Side-chain changes in a minibinder against 1-aminocyclopropane-1-carboxylate oxidase

Target sequence: MGILSAGEPWDSGGASGSREEGMLGVLSAQSEGLQGIQTSAAVEQTGGKRREEADVKRLDNVDWEDVFLLQDDNEWPSNPPEFSEIMKEYREELRKLAEKVMEVMDENMGFENGYIKKVFSGNGEHQPFFGTKVSHYPPCPRLDLVNGLRAHTDAGGVILLFQDDQVGGLQILKDGKWIDVQPVANAIVINTGDQIEVLSNGRYKSVWHRVLTTSDGNRRSIASFYNPSLKATITPGISNDDAPALYPKFVFGDYMEVYVKQKFTAKEPRFDAVRAM

Starting binder, 74 residues: MKKVYEYKGYLIVEYESDDGDEIYIMAKKEGDEWVATIFDFDGDVLMILKIKPEEDADDETVADLFLKRYYELR

In silico complex, binder last:
Amino acid sequence: MGILSAGEPWDSGGASGSREEGMLGVLSAQSEGLQGIQTSAAVEQTGGKRREEADVKRLDNVDWEDVFLLQDDNEWPSNPPEFSEIMKEYREELRKLAEKVMEVMDENMGFENGYIKKVFSGNGEHQPFFGTKVSHYPPCPRLDLVNGLRAHTDAGGVILLFQDDQVGGLQILKDGKWIDVQPVANAIVINTGDQIEVLSNGRYKSVWHRVLTTSDGNRRSIASFYNPSLKATITPGISNDDAPALYPKFVFGDYMEVYVKQKFTAKEPRFDAVRAM
Amino acid sequence: MKKVYEYKGYLIVEYESDDGDEIYIMAKKEGDEWVATIFDFDGDVLMILKIKPEEDADDETVADLFLKRYYELR
């Protein structure tokens, strides 16, 4: 019983949107144990996405977000008791879903089946990387000073987001406008990151997105990232399209080295930086 | 679960635990110390660590020491 049996088919009634920001079918509600999550200590260990006090100018550089990475039981809420088993099954299903989405993109672009996954694996010498991040956006007293998560594009490949089913705040930038991604119960939001934009020579753009704060809501989300190996070479794919390459050839690890310094700024300077390497 | 390799003078670790941790380590030897940036797959820096392994430690040993240290301090 795969992810499709747990919900709606991904291309029912709206598959045309999956190329740029992605909206895909329903997944089970295993994330219920994560709702109402307390502040994550792991975020504070990284030099703090949360600040006690800052002048107004410095608040532009922080996010109103509690983040924790999936880890052993000593950092998890104890509820529900079977949480790690549920999350292992969930992540395996999402890994399969991401690979299925990549196969659809292969076909749409005229690549051989499995092309994107092969590139992400470093032509079989390595393996793609799959990561899961849990986020909580607590109520914020000063909506005018800070976002839940600043605008950015994702560095990696395919992102599958299980967001809160009631509290909104996720927005994408489309045609110069911020568009709300409305909560839909049990839905997975799928988008593509910078590496899919490069591989597709711009046919699948990485989407600018942000999370707004709210005064009284707790927004929870589980984001899963299907990334290339850091050793993978990324370049526009070869297809029957005669379009010239719009993006450089680079190793993903070099891209990530730039990205960690520039996450919340425009993506084009990152492409320029790896072109010069 | 764990991939360890060298690239451009960095020791690189891609780590995925059975319990769902997914982190990257990029480490470089600086004198008799190793210095690592530990970041997640979303590009957020989680920790910066230094270790002084035995002088003949191989890449797998250095990777394991960074992983151990990370989880001790996290």
């Amino acid at each position: 019983m795969g992810i499709l049996s747990a919900g709606e088919p991904w291309d029912s009634g709206g598959a045309s949107g999956s190329r740029e920001e992605g909206m895909l079918g329903v997944l089970s509600a295993q994330s219920e144990g994560l709702q109402g999550i307390q502040t994550s200590a792991a975020v504070e260990q990284t030099g703090g996405k949360r600040r006690e006090e800052a002048d107004v100018k410095r608040l532009d550089n922080v996010d109103w977000e509690d983040v924790f990475l999936l880890q052993d039981d000593n950092e998890w809420p104890s509820n529900p008791p079977e949480f790690s088993e549920i999350m292992k099954e969930y992540r395996e299903e999402l890994r399969k879903l991401a690979e299925k989405v990549m196969e659809v993109m292969d076909e749409n672009m005229g690549f051989e089946n499995g092309y994107i996954k092969k590139v992400f694996s470093g032509n079989g010498e390595h393996q793609p990387f799959f990561g899961t991040k849990v986020s909580h956006y607590p109520p914020c007293p000063r909506l005018d000073l800070v976002n839940g998560l600043r605008a950015h594009t994702d560095a990696g490949g395919v992102i599958l987001l299980f967001q809160d089913d009631q509290v909104g705040g996720l927005q994408i930038l489309k045609d110069g406008k911020w568009i709300d991604v409305q909560p839909v119960a049990n839905a997975i939001v799928i988008n593509t990151g910078d590496q899919i934009e490069v591989l597709s020579n711009g046919r699948y753009k990485s989407v600018w997105h942000r999370v707004l704060t709210t005064s009284d809501g707790n927004r929870r989300s589980i984001a899963s990232f299907y990334n290339p190996s850091l050793k993978a070479t990324i370049t526009p794919g070869i297809s029957n399209d005669d379009a010239p390459a719009l993006y450089p050839k680079f190793v993903f690890g070099d891209y990530m080295e730039v990205y960690v310094k520039q996450k919340f700024t425009a993506k084009e300077p990152r492409f320029d930086a790896v072109r010069a390497m | 679960m764990k991939k360890v390799y060298e690239y451009k003078g960095y020791l690189i670790v891609e780590y995925e635990s059975d319990d769902g941790d997914e982190i990257y380590i990029m480490a470089k030897k600086e004198g008799d110390e190793w210095v690592a940036t530990i970041f997640d797959f979303d590009g957020d820096v989680l920790m910066i660590l230094k270790i002084k392994p035995e002088e003949d430690a191989d890449d797998e040993t250095v990777a394991d020491l960074f992983l151990k240290r990370y989880y001790e301090l996290r």

The target is 1-aminocyclopropane-1-carboxylate oxidase, the seed-plant enzyme that makes ethylene. The site includes target strands carrying Phe129 through Lys133, Phe225 and Asn227. Nearby target helices supply Arg91 and the stretch from Gly253 to Val260, while loops contribute Leu69 through Gln71, Leu230 and Lys263. The binder meets this surface with its own strands and loops.

All structures and binding effects described here are computed, and none has been measured. Each trial changes the parent, meaning the best binder so far.

Trial 1 makes Val45Ile, at a loop residue with no steady target contact. Computed binding is essentially unchanged, and the parent stays. The longer side chain only grazes target Val260, and binder Glu14 loses a hydrogen bond to the backbone of target Leu230. One extra carbon probably buries too little to matter.

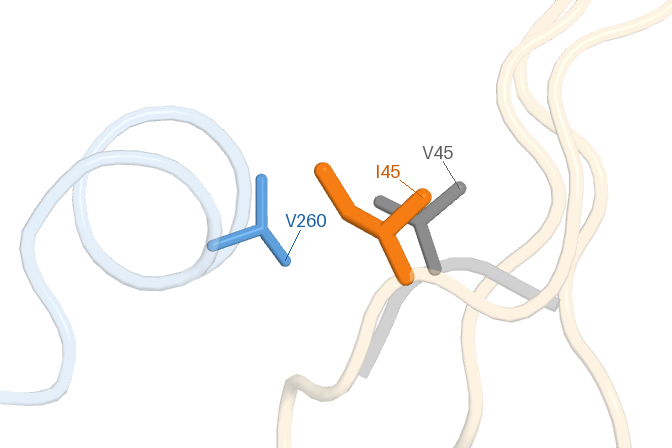
Val45Ile beside target Val260, with the old side chain gray, the new one orange and target residues blue. Each close-up shows one of several predicted models, with close polar atoms joined by dashes; the text follows the consensus of the predictions, so the two can differ.

Trial 2 makes Ile23Met in strand 3, where the isoleucine brushes target Phe129. Predicted binding stays level, so the change is dropped. Methionine finds no lasting partner, and neighboring binder Glu22 loses its contacts with target Gly131 and Thr132. This side chain seems to contribute little to the interface.

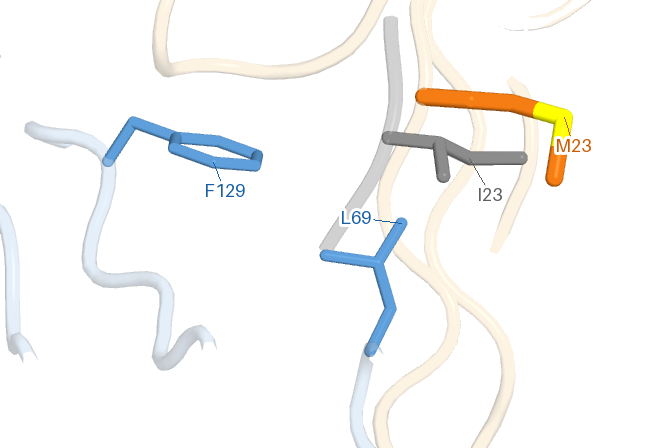
Ile23Met with target Leu69 and Phe129.

Trial 3 makes Phe41Gln + Met47Leu. The loop phenylalanine lies against target Phe129, Gly131, Thr132, Lys133 and Phe225, and its backbone hydrogen-bonds to target Asn227. The methionine, in strand 5, has no steady contact. The variant is predicted to bind far more weakly and is discarded. It cannot be placed reliably on the target. Loss of the ring's packing is a plausible cause, though the two changes are not separated.

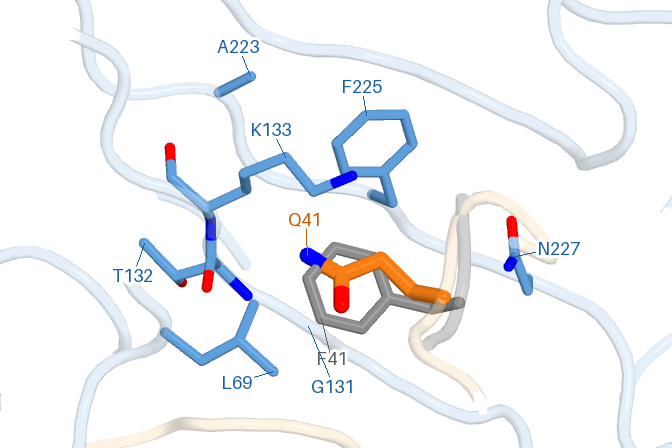
Phe41Gln laid onto the parent's pose, among target Leu69, Gly131, Thr132, Lys133, Ala223, Phe225 and Asn227.

Trial 4 makes Glu16Asn in strand 2, replacing a residue that forms a salt bridge with target Arg91. Computed binding goes up, and this becomes the parent. Asparagine makes no steady contact. Elsewhere, binder Asp44 settles against target Arg51, while binder Glu14 loses its hydrogen bond to the backbone of target Leu230. The salt bridge appears dispensable, but the contacts do not clearly explain the gain.

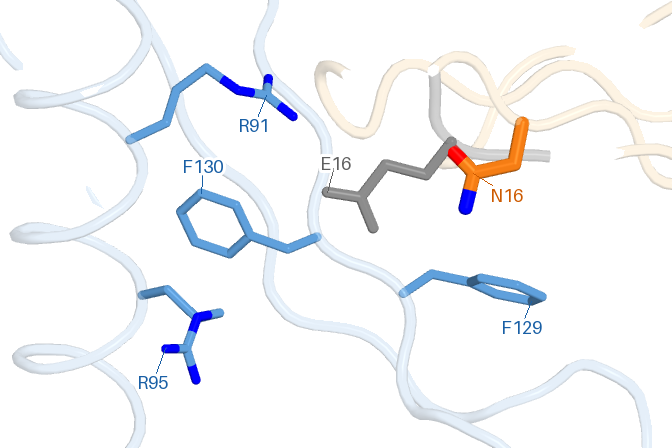
Glu16Asn with target Arg91, Arg95, Phe129 and Phe130.

Trial 5 makes Glu14Tyr + Asp44Trp. The strand 2 glutamate rests on target Leu230, and the loop aspartate forms salt bridges with target Arg51, Lys133 and Lys263. Computed binding goes down sharply, and the parent stays. No dependable bound arrangement emerges. A bulky neutral ring probably suits those positive charges poorly, although the tyrosine may share the blame.

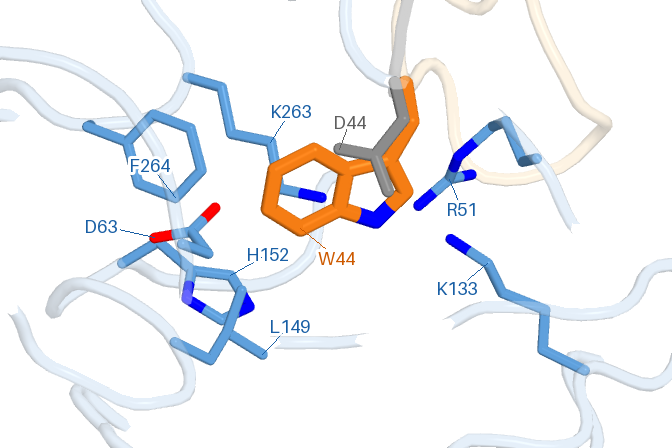
Asp44Trp laid onto the parent's pose, near target residues including Arg51, Lys133 and Lys263.

Trial 6 makes Tyr7Glu + Asp42Ser. The strand 1 tyrosine hydrogen-bonds to target Asp254. The loop aspartate pairs with target Lys133 and Lys263, touches target Phe225 and sits near the like charge of target Asp154. The variant is predicted to bind much more weakly and is dropped. Its placement is uncertain. Glutamate may repel target Asp254 and serine cannot make salt bridges, so either change could be responsible.

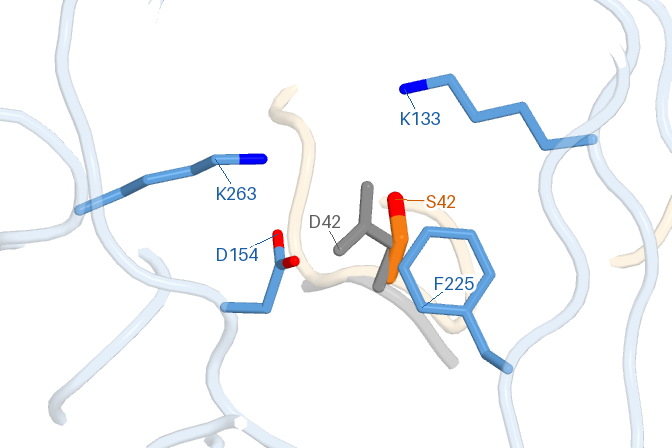
Asp42Ser with target Lys133, Asp154, Phe225 and Lys263.

Trial 7 makes Asp19Ser + Tyr24Phe. The loop aspartate hydrogen-bonds through its backbone to target Arg91, and the strand 3 tyrosine lies on target Phe129 and Leu230. The variant is predicted to bind more tightly, and both changes carry forward. Serine lightly touches target Asn74 and Glu75, while phenylalanine keeps the tyrosine's partners. Binder Met26 and Val45 gain contacts with target Gly253 and Val260, respectively, and binder Asp44 loses its packing against target Arg51. Removing a hydroxyl may suit the nonpolar patch, but neither change is tested alone.

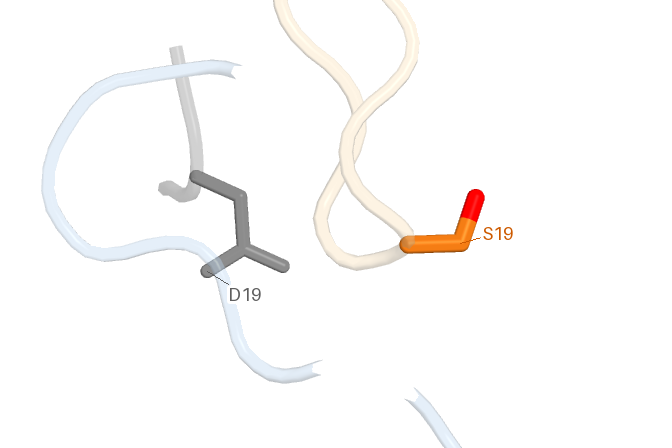
Asp19Ser, with the old binder laid onto the new pose and no target residue close enough to draw.

Trial 8 makes Asp42Trp + Gly43Trp. The aspartate bridges target Lys133 and Lys263, and the adjacent glycine skims target Met256, Tyr259, Val260 and Lys263. Computed binding goes down steeply, and neither change is kept. The binder has no well-defined position on the target. Two large rings probably crowd this loop, besides costing it the aspartate's salt bridges.

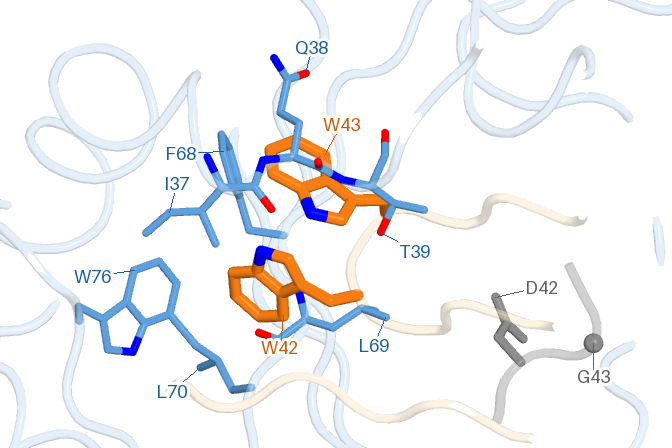
Asp42Trp + Gly43Trp laid onto the parent's pose, with target residues including Phe68, Leu69, Leu70 and Trp76.

Trial 9 makes Tyr10Met in strand 2, where the tyrosine touches and hydrogen-bonds to target Glu257. Computed binding goes up, giving a new parent. Methionine stays against that glutamate without the hydrogen bond, and binder Val45 loses its packing with target Val260. A flexible side chain may fit more easily here, though the contacts alone do not account for the gain.

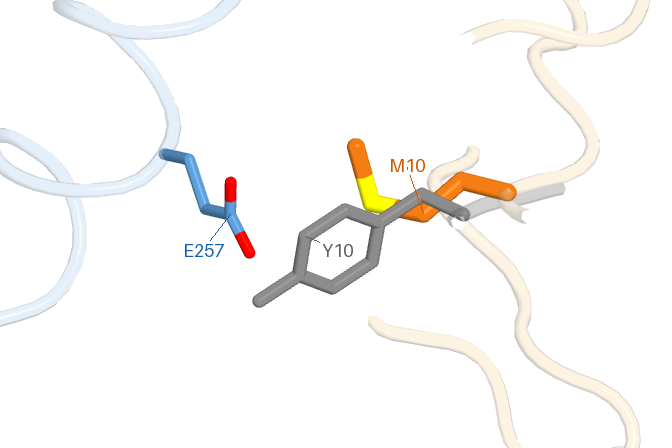
Tyr10Met beside target Glu257.

Trial 10 makes Leu46His + Arg74Asn. The strand 5 leucine rests against target Leu69, and the terminal arginine hydrogen-bonds to target Gln71 and pairs with target Glu75. Predicted binding is about the same, so the parent stays. Histidine keeps only a faint contact with the target leucine, and asparagine has no steady partner. Binder Val45 regains target Val260, while binder Asp21 loses packing with target Gln71. The lost contacts appear to be minor or offset.

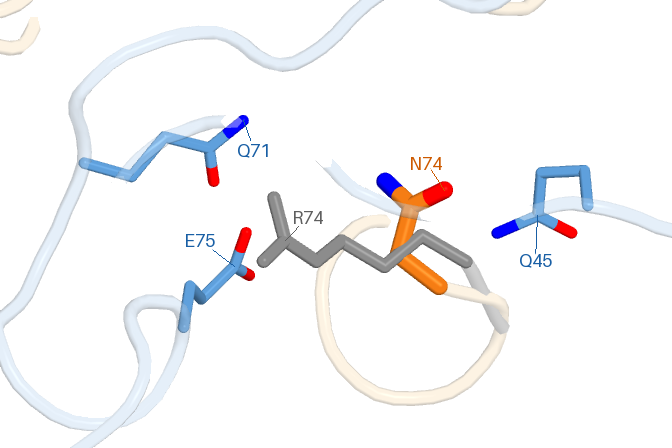
Arg74Asn with target Gln45, Gln71 and Glu75.

Trial 11 makes Met26Val + Phe39Val, in strands 3 and 4. The methionine meets target Gly253 and Glu257, and the phenylalanine covers target Met256 and Val260. The variant is predicted to bind far more weakly and is set aside. The binder shifts: its Val26 has no steady contact, its Val39 just reaches target Val260, and its Met10 leaves target Glu257. One or both valines are probably too short to support the strands against this helix.

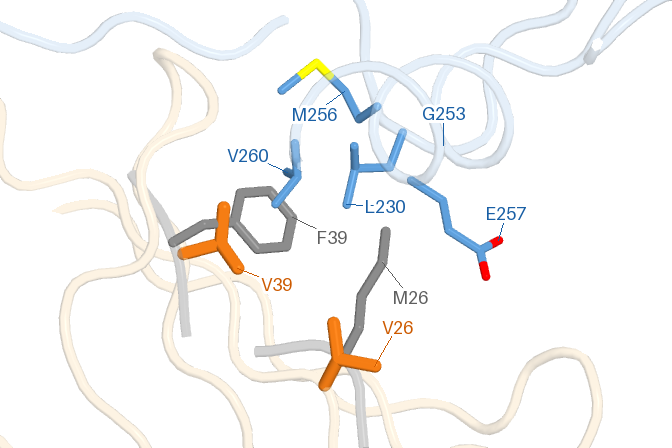
Met26Val + Phe39Val with target Leu230, Gly253, Met256, Glu257 and Val260.

Trial 12 makes Glu22Gln in strand 3, where the glutamate pairs with target Arg91 and touches target Phe129. Computed binding holds steady, and the change is not kept. Glutamine preserves the ring contact but loses the salt bridge, again suggesting that pairing with this arginine adds little.

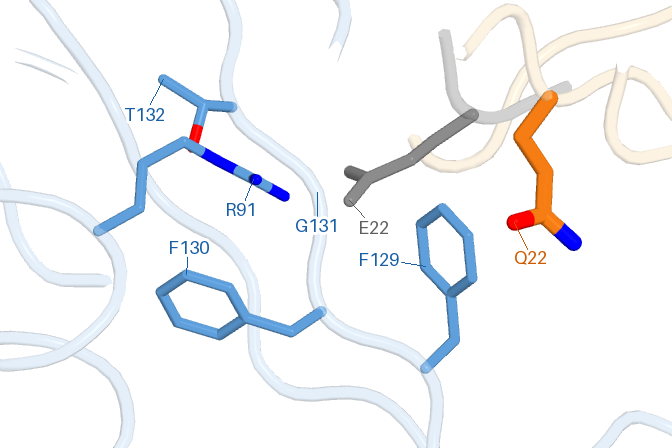
Glu22Gln with target Arg91 and Phe129 through Thr132.

Trial 13 makes Asp21Phe + Met26Phe, both in strand 3. The aspartate hydrogen-bonds to the backbone of target Leu70 and Gln71, and the methionine contacts target Gly253 and Glu257. The variant is predicted to bind more tightly and becomes the parent. Binder Phe21 lies along target Leu69, Leu70 and Gln71, binder Phe26 spans target Leu230 and Glu257, and binder Asp44 gains a salt bridge with target Arg51. Both rings reach leucines, so added nonpolar burial is a likely reason, though their separate shares are unknown.

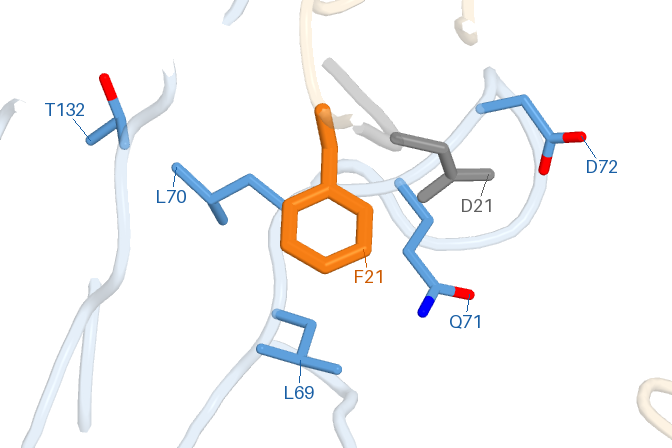
Asp21Phe with target Leu69, Leu70, Gln71, Asp72 and Thr132.

Trial 14 makes Phe41Lys, replacing the ring that sits on the target strands at Phe129, Gly131 through Lys133, and Phe225. Computed binding goes down by a wide margin, and the parent stays. The modelled complex is too uncertain to give contacts. Lysine probably both gives up packing and brings an unfavorable positive charge next to target Lys133.

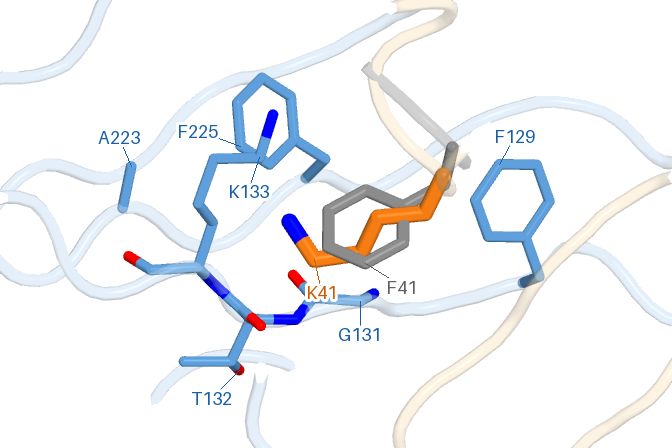
Phe41Lys laid onto the parent's pose, among target Phe129, Gly131, Thr132, Lys133, Ala223 and Phe225.

Trial 15 makes Gly43Tyr + Arg74Asp. The glycine lightly contacts target Met256, Tyr259, Val260 and Lys263, while the arginine engages target Gln71 and Glu75 and lies by the like charge of target Lys49. The variant is predicted to bind much more weakly and is discarded. It adopts no reliable bound position. Since the arginine is replaced without evident cost in trial 10, crowding by tyrosine is the likelier cause, although the charge reversal may also matter.

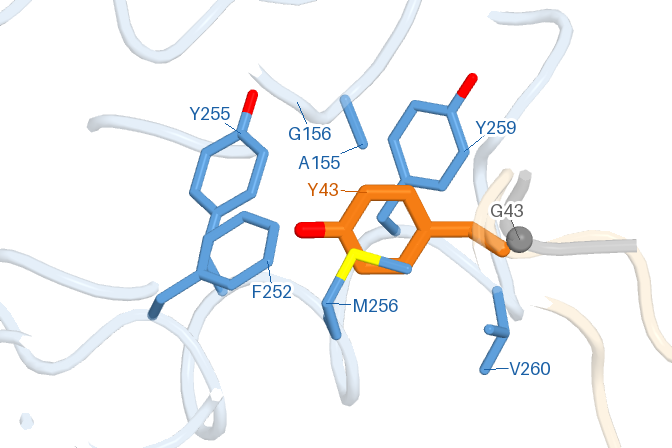
Gly43Tyr laid onto the parent's pose, near target residues including Tyr255, Met256, Tyr259 and Val260.

Trial 16 makes Phe41Asp, at the ring that contacts target Phe129, Gly131 through Lys133, and Phe225. Computed binding is about unchanged, and the parent stays. Aspartate still touches target Gly131 and Phe225 and keeps the backbone hydrogen bond to target Asn227. Binder Glu14, Ser19 and Arg74 gain contacts with target Phe129, Asp72 and Asp73, respectively, while the serine loses its backbone bond to target Arg91. A ring is therefore not essential in the model. Negative charge near target Lys133 may offset lost packing in a way that glutamine and lysine cannot, though no such salt bridge appears.

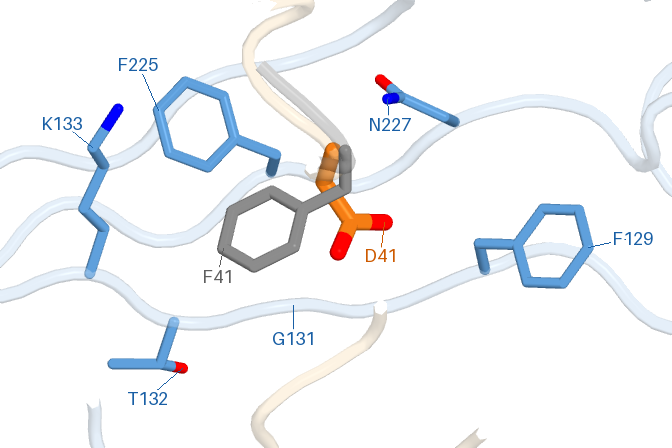
Phe41Asp with target Phe129, Gly131, Thr132, Lys133, Phe225 and Asn227.

The best design comes from trial 13 and carries Tyr10Met + Glu16Asn + Asp19Ser + Asp21Phe + Tyr24Phe + Met26Phe. It is predicted to bind far more tightly than the start, with a confidently modelled interface.

Final sequence: MKKVYEYKGMLIVEYNSDSGFEIFIFAKKEGDEWVATIFDFDGDVLMILKIKPEEDADDETVADLFLKRYYELR

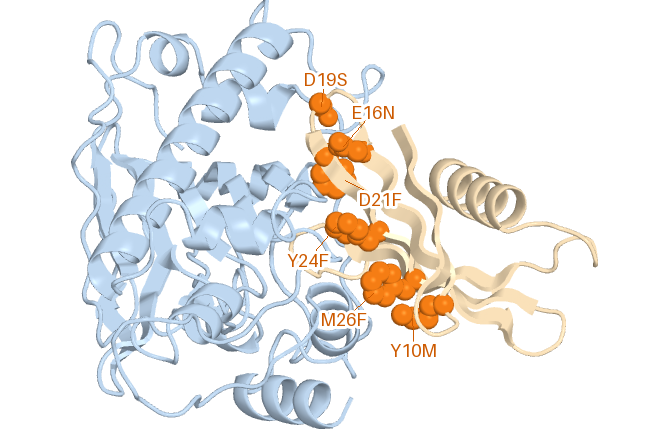
The whole final complex, with the target pale blue, the binder pale orange and side chains that differ from the start as orange spheres.

The predictions favor large nonpolar side chains across the binder's strands: Phe21 against target Leu69 and Leu70, Phe24 against target Phe129 and Leu230, Phe26 against target Leu230 and Glu257, and Phe39 against target Met256 and Val260. That evidence comes from paired changes, as does the support for binder Ser19. Binder Met10 and Asn16 each raise computed binding alone, and salt bridges to target Arg91 appear unnecessary.

In the binder loop after strand 4, the predictions favor keeping Asp42 and Asp44 facing target Lys133 and Lys263, with glycine between them and phenylalanine or aspartate at position 41. They argue directly against lysine at binder position 41. Less certainly, because the changes come in pairs, they also argue against glutamine there, bulky rings at positions 42 to 44, loss of the loop's acids, shortening positions 26 and 39 together, and an acid at position 7 facing target Asp254.